The target was a single-stranded DNA-binding protein from Thioalkalivibrio. The site spanned several strands, their adjoining loops and one face of a helix.

Target sequence: MAAGGDAMIYASVHGRLGADPVAGETKTGKPMVRASVAIDVTPHNAEEPVWVSLLAFGAAAEALDRAAKGEMVTAQGRMTRGRYTGRDGSLRESWTLIPDAVLTARSARPSGKRRATA

Starting antibody Fv, numbered sequentially along each chain: VH: EVQLVESGGGLVQPGGSLRLSCAASGYTFSSYTINWVRQAPGKGLEWVGRIKLRYGRTQYSGKFKGRFTISADTSKNTAYLQMNSLRAEDTAVYYCARSVFLGTGRLDVWGQGTLVTVSS VL: DIQMTQSPSSLSASVGDRVTITCRSSQSLEDEYFAIYLEWYQQKPGKAPKLLIYKVSNVESGVPSRFSGSGSGTDFTLTISSLQPEDFATYYCFQKQQGIGTFGQGTKVEIK

The predicted pose of the binder on its target:
Amino acid sequence: MAAGGDAMIYASVHGRLGADPVAGETKTGKPMVRASVAIDVTPHNAEEPVWVSLLAFGAAAEALDRAAKGEMVTAQGRMTRGRYTGRDGSLRESWTLIPDAVLTARSARPSGKRRATA
Amino acid sequence: EVQLVESGGGLVQPGGSLRLSCAASGYTFSSYTINWVRQAPGKGLEWVGRIKLRYGRTQYSGKFKGRFTISADTSKNTAYLQMNSLRAEDTAVYYCARSVFLGTGRLDVWGQGTLVTVSS
Amino acid sequence: DIQMTQSPSSLSASVGDRVTITCRSSQSLEDEYFAIYLEWYQQKPGKAPKLLIYKVSNVESGVPSRFSGSGSGTDFTLTISSLQPEDFATYYCFQKQQGIGTFGQGTKVEIK
Repeated sequence: MAAGGDAMIYASVHGRLGADPVAGETKTGKPMVRASVAIDVTPHNAEEPVWVSLLAFGAAAEALDRAAKGEMVTAQGRMTRGRYTGRDGSLRESWTLIPDAVLTARSARPSGKRRATA
Repeated sequence: EVQLVESGGGLVQPGGSLRLSCAASGYTFSSYTINWVRQAPGKGLEWVGRIKLRYGRTQYSGKFKGRFTISADTSKNTAYLQMNSLRAEDTAVYYCARSVFLGTGRLDVWGQGTLVTVSS
Repeated sequence: DIQMTQSPSSLSASVGDRVTITCRSSQSLEDEYFAIYLEWYQQKPGKAPKLLIYKVSNVESGVPSRFSGSGSGTDFTLTISSLQPEDFATYYCFQKQQGIGTFGQGTKVEIK
């Protein structure tokens, strides 16, 4: 067997932010931006969206931090699933994506509108 | 030396408008966030909002949304607070303060404040 | 918005006393990934506030070591281990955990 990598989910997601991104430091002091993206996985059936948490660093964090609630974002990167038992005993899932790329309308423009909105 | 200086305060009638300025020097202005904080006479501190200067993105306390607008002109190293439909309860000293990291608090440099008085 | 409630509103103490000021948030400031963005500011009459403590317990550069912070969840404390004459001031806690900042109402420290 070759040494090295493990299998992983590498995904690209496209959806709207549920709230403004939040910037901060991780518990070890690394700059990070977090946001949640609603993904419509049943476009013909009106089911609840799947929520994916974006945990962005470096340039991806800067791109994500420019976006606002309700804006469409596209993010690609490593995706992982957490599972936990809710207080009611139900098994619940959480999805996290650590992007190596984030695109928004603001990040795609050659010259940004960098002024604050009035 | 890192410095913030507020200006533009004064006496204004209820219903009026006023624009405050926050002039920055001694650091790379566009790499930081400017926050506005006010303090009514004899009262506590109240966070108004902030602008992330690199991106131009604003956020406001829910109390002030719709009446106050934060903006900046990075070519002049200056942030602004536009206040409209002023009321007596808006009488306060208005401070600007710099955030050290991505706009997540840690207001490490403050101006000395500018007084706004709203009275008839 | 997350509300911050300080206690006491005021206190009198002598030089050398240990002073404790508490701050309670309306919801937990704990986060799976982020540090807790809870800060303490000192303000003297006629002056702008001064940052003392950030991220609950980190002492800002140039702040005397008699100042310390602690806490978790909803409950946070500023401690002055040996009160000095220059510590006459009003103290404010501040959080910005979800992007919108809020101050506590303040605690005035007076010398007996």

All structures and outcomes here were computed, and none was checked by experiment.

## Candidate 1

Heavy-chain K52Y + light-chain K55H gave a design predicted to bind worse than the start. Heavy-chain Lys52 had formed a salt bridge with target Asp65, which tyrosine only grazed. Light-chain His55 replaced a salt bridge to target Glu25 with a hydrogen bond. Losing both charge pairs probably outweighed a new one between heavy-chain Arg57 and target Asp65.

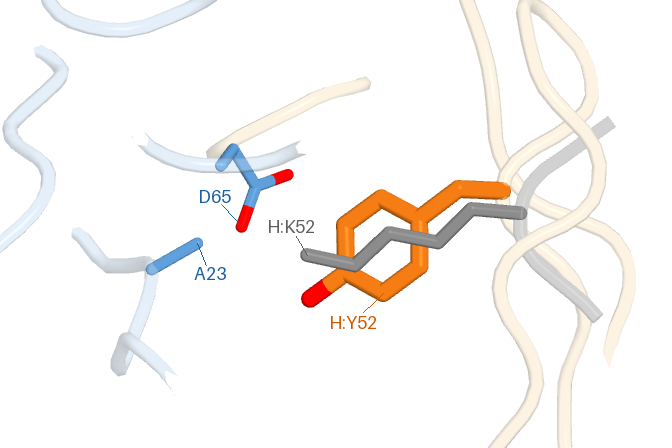
Heavy-chain K52Y near target Ala23 and Asp65, with the old side chain gray, the new one orange and target residues blue. Each close-up shows one of several predicted models, with close polar atoms joined by dashes; the text counts only contacts that most of the models share.

## Candidate 2

Light-chain D31Y + K55V left the modelled binder holding less tightly. Light-chain Tyr31 rested against target Arg34 without aspartate's salt bridge, and valine hardly reached target Glu25. The pose shifted, and light-chain residues 31 to 33 lost their backbone hydrogen bonds to target Lys27.

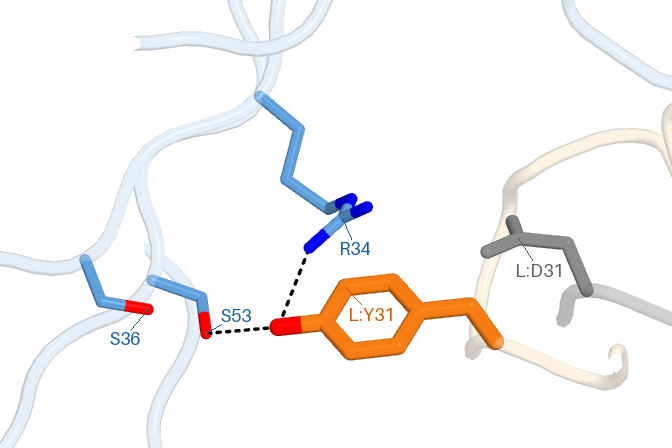
Light-chain D31Y near target Arg34, Ser36 and Ser53.

## Candidate 3

With heavy-chain L102S + light-chain F34I, predicted binding was severely compromised. Light-chain Phe34 had covered target Val22, Ala23, Gly24, Met32 and Arg34; isoleucine gave up the first three and reached Leu55. Serine lost leucine's packing against target Ala23. The binder moved, breaking heavy-chain Arg54's salt bridge to target Glu62, perhaps because smaller side chains anchored it poorly.

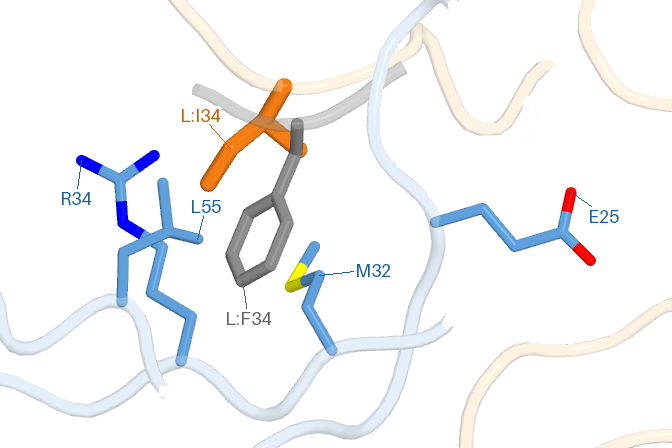
Light-chain F34I near target Met32, Arg34 and Leu55, with the old binder overlaid on the new pose.

## Candidate 4

Through heavy-chain F101H + light-chain Q98N, predicted affinity rose, and this design became the parent for further mutations. Heavy-chain His101 exchanged phenylalanine's packing against target Glu25 for a hydrogen bond to target Glu62, plausibly suiting these acidic surroundings. Heavy-chain Tyr55 and Leu102 gained hydrogen bonds to target Asp65 and Gly24, respectively. Light-chain residue 98 only brushed target Val22 either way, though neither mutation was tested alone.

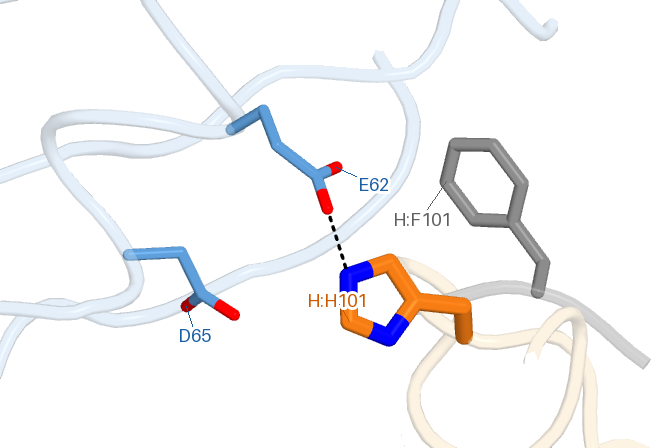
Heavy-chain F101H near target Glu62 and Asp65, with the old binder overlaid on the new pose.

## Candidate 5

With heavy-chain Y55Q + light-chain F34M in place, the design was predicted to bind worse than the parent. Glutamine kept the hydrogen bond to target Asp65 but lost packing against Arg66, while methionine lost target Ala23. Heavy-chain His101's hydrogen bond also disappeared. Flat rings may have covered these surfaces better than flexible chains.

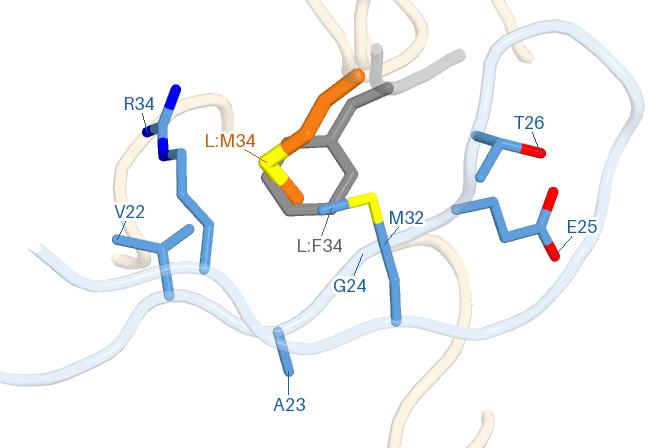
Light-chain F34M near target Val22, Ala23, Gly24, Met32 and Arg34.

## Candidate 6

Heavy-chain L102F + T104G left predicted binding about as tight, so the parent stayed. Phenylalanine kept leucine's contacts and added target Val33, Ala61 and Glu62. Glycine removed threonine's faint contact with target Ala23 and Gly24, and heavy-chain His101 lost its hydrogen bond. The extra packing brought no net gain.

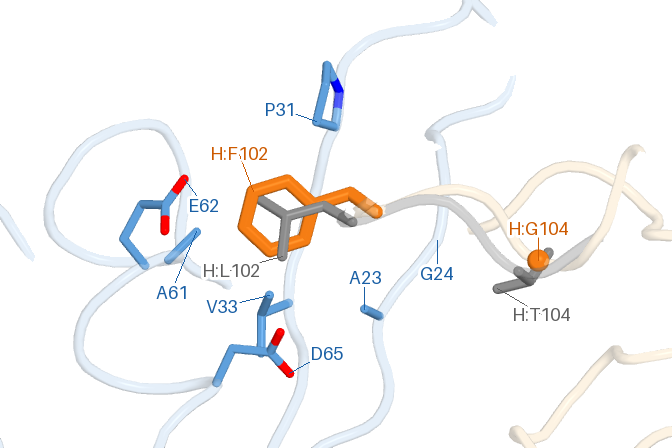
Heavy-chain L102F + T104G near target Ala23, Gly24, Val33 and Glu62.

## Candidate 7

With heavy-chain R57K + light-chain G99N, predicted binding improved, and both were carried forward. Lysine traded arginine's salt bridge with target Asp20 for hydrogen bonds to the target backbone at Asp65 and Ala67. Where glycine had made no lasting contact, asparagine bonded to the backbone of target Pro21 and lay against Val22. Heavy-chain Tyr60 also reached target Ala118. Either mutation may have helped by engaging exposed backbone.

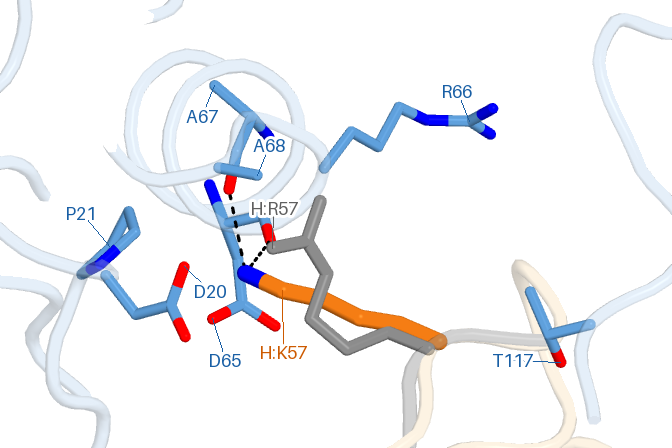
Heavy-chain R57K near target Asp20, Asp65 and Ala67.

## Candidate 8

After heavy-chain I51A + G56R, computed affinity held roughly steady, and the parent remained. Neither new residue made sustained contact with the target, and previously only the glycine had grazed it, at Arg115. Heavy-chain Tyr60 left target Ala118 without evident cost.

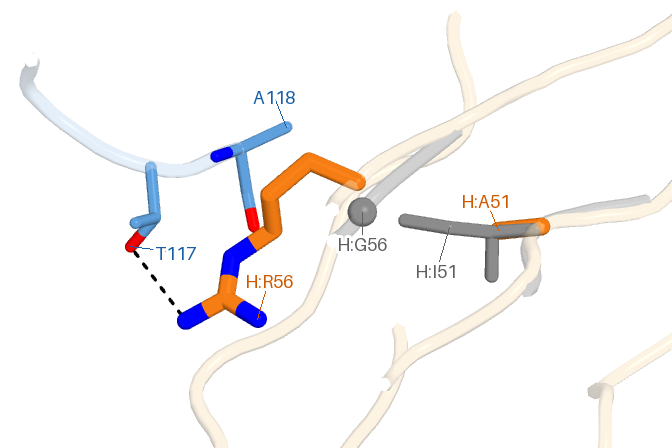
Heavy-chain I51A + G56R with target Thr117 and Ala118.

## Candidate 9

Carrying heavy-chain L102N + light-chain N99R, the design was expected to bind worse. Heavy-chain Asn102 lost leucine's packing against target Ala23 and Asp65 and its backbone bond to target Gly24; heavy-chain His101's hydrogen bond went too. Light-chain Arg99 kept target Val22 but bonded to the backbone of Asp20 instead of Pro21. As with serine earlier, a polar residue may have suited heavy-chain position 102 poorly.

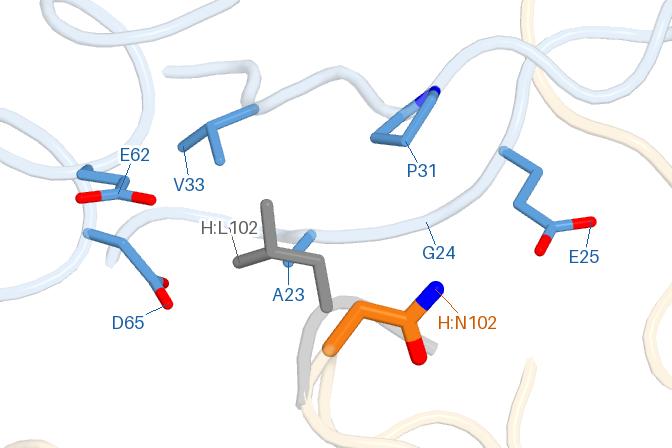
Heavy-chain L102N near target Ala23, Gly24, Glu25 and Asp65.

## Candidate 10

Heavy-chain R54Y + light-chain Y33D left modelled binding about level, and neither was kept. Heavy-chain residue 54 lost its salt bridge to target Glu62. Light-chain Asp33 gained one to target Arg34 and retained Leu55, but gave up tyrosine's contacts with target Lys27 and Met32. Heavy-chain His101 and Leu102 lost their hydrogen bonds. Gains and losses may have cancelled.

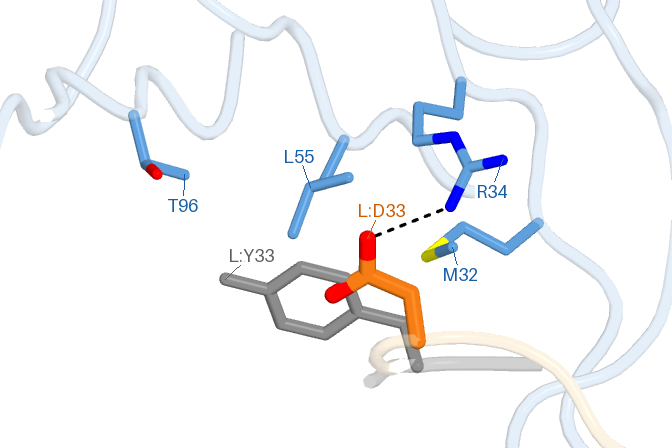
Light-chain Y33D near target Met32, Arg34 and Leu55.

## Candidate 11

With light-chain E32D + Y33F, predicted binding was essentially untouched, and the parent stood. Both conservative replacements preserved backbone bonds to target Lys27. Phenylalanine lay against target Met32 and Leu55 as tyrosine had, suggesting that the hydroxyl mattered little.

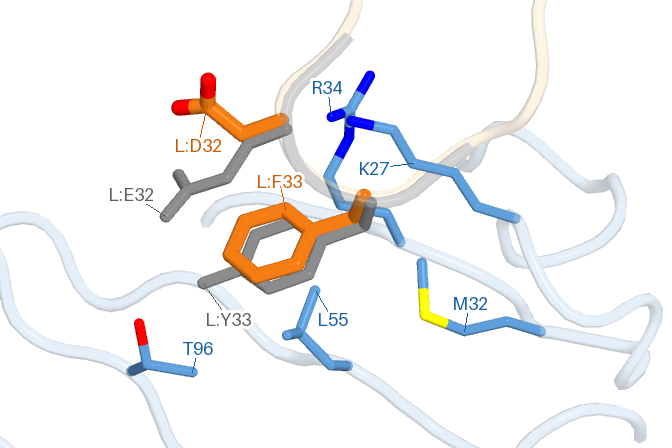
Light-chain E32D + Y33F near target Lys27, Met32 and Leu55.

## Candidate 12

Under heavy-chain R54D + light-chain Y37L, computed affinity hardly moved, and neither was adopted. The charge reversal put heavy-chain Asp54 near like-charged target Glu62 but supplied a salt bridge to target Arg66. Leucine lost tyrosine's packing and its hydrogen bond to the backbone of target Glu25. Heavy-chain Thr104 and light-chain Lys55 gained packing against that glutamate, possibly compensating.

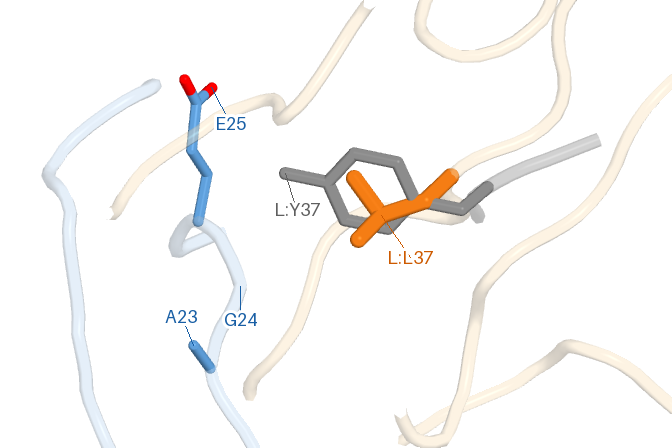
Light-chain Y37L near target Ala23, Gly24 and Glu25.

## Candidate 13

With heavy-chain R54T + Y55R in place, the design was predicted to bind worse. Threonine lost the salt bridge to target Glu62. In a shifted pose, heavy-chain Arg55 abandoned tyrosine's hold on target Asp65 for target Glu71 and the Arg66 backbone. Other replacements of heavy-chain Arg54 had been tolerated, making tyrosine's loss the likelier, though unproven, cause.

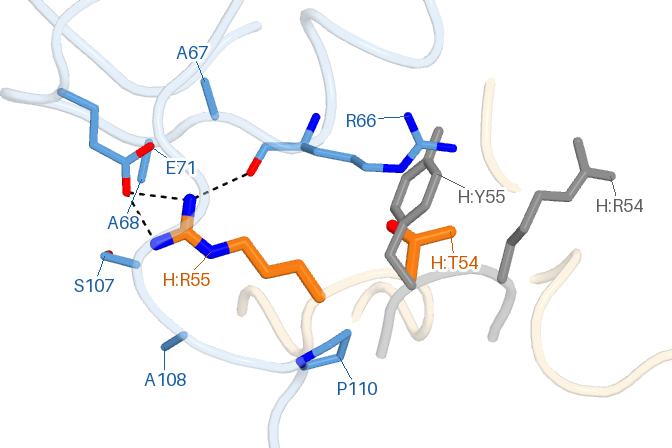
Heavy-chain R54T + Y55R near target Arg66, Ala67 and Glu71.

## Candidate 14

Heavy-chain G103I + light-chain Y33D left the modelled binder holding more tightly, making it the new parent. Isoleucine packed against target Glu25 and Pro31, where glycine had offered no stable contact. Aspartate again exchanged target Lys27 and Met32 for a salt bridge with target Arg34. Since Y33D had appeared in a neutral pair, the added packing plausibly helped, but it was never isolated.

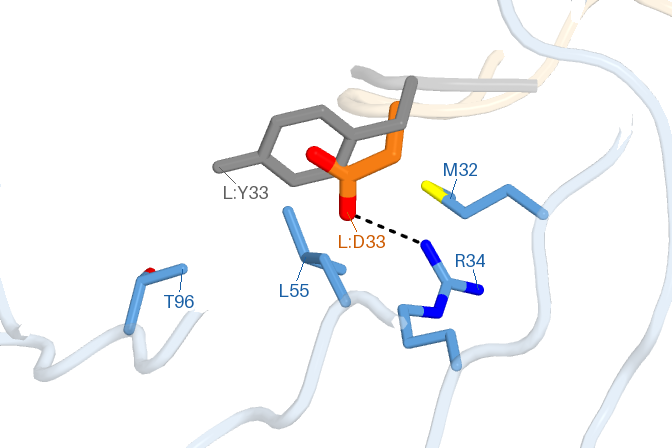
Light-chain Y33D near target Met32, Arg34 and Leu55.

## Candidate 15

With light-chain D33Y + Y37S, expected binding was about unchanged, and the parent was retained. Light-chain Tyr33 recovered target Lys27 and Met32 at the expense of the salt bridge. Light-chain Ser37 lost tyrosine's contacts with target Gly24 and Glu25, while heavy-chain Leu102 regained target Ala23. The contacts did not fully explain why these losses cost so little.

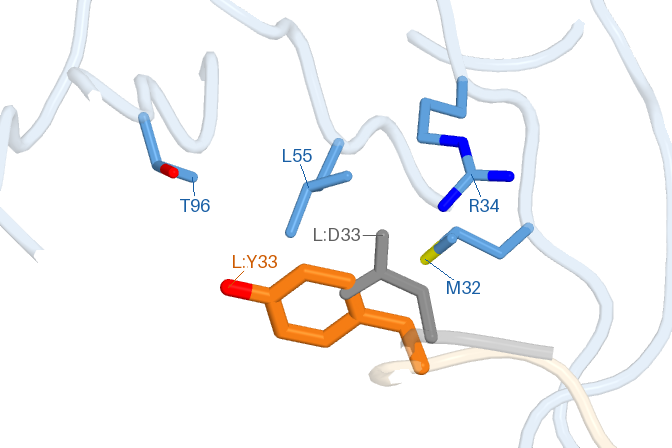
Light-chain D33Y near target Met32, Arg34 and Leu55.

## The final design

Candidate 14 was best overall, with far better predicted binding than the start. It carried heavy-chain R57K + F101H + G103I and light-chain Y33D + Q98N + G99N.

Final sequence: VH: EVQLVESGGGLVQPGGSLRLSCAASGYTFSSYTINWVRQAPGKGLEWVGRIKLRYGKTQYSGKFKGRFTISADTSKNTAYLQMNSLRAEDTAVYYCARSVHLITGRLDVWGQGTLVTVSS VL: DIQMTQSPSSLSASVGDRVTITCRSSQSLEDEDFAIYLEWYQQKPGKAPKLLIYKVSNVESGVPSRFSGSGSGTDFTLTISSLQPEDFATYYCFQKQNNIGTFGQGTKVEIK

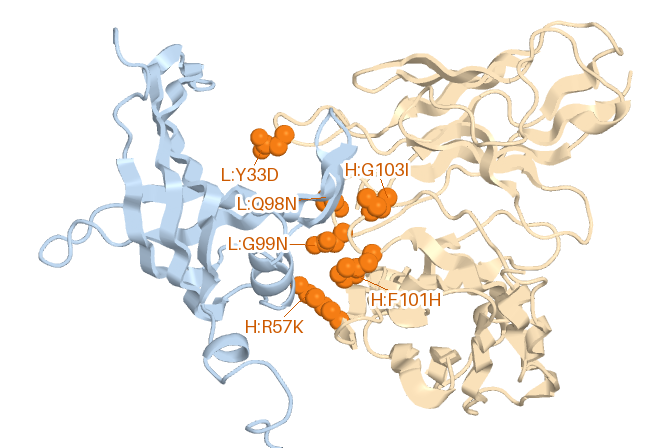
The final complex, with the target pale blue, the binder pale orange and mutated side chains as orange spheres.

## What the predictions favored

Because mutations came in pairs, preferences at single positions remained inferences. Along the target's strands, the predictions favored an aromatic ring at light-chain 34 and sizeable hydrophobic side chains at heavy-chain 102 and 103. Around these, they favored complementary charges: heavy-chain Lys52 for target Asp65, light-chain Lys55 for target Glu25, and light-chain Asp31 for target Arg34. Hydrogen bond donors completed the interface, with heavy-chain Tyr55, Lys57 and His101 along the target helix and light-chain Asn99 at target Pro21.

Heavy-chain 54 and light-chain 33 and 37 accepted varied chemistry. The changes to avoid, on these predictions, were removing those three charge pairs, putting small polar residues at heavy-chain 102, and giving up the rings at light-chain 34 or heavy-chain 55.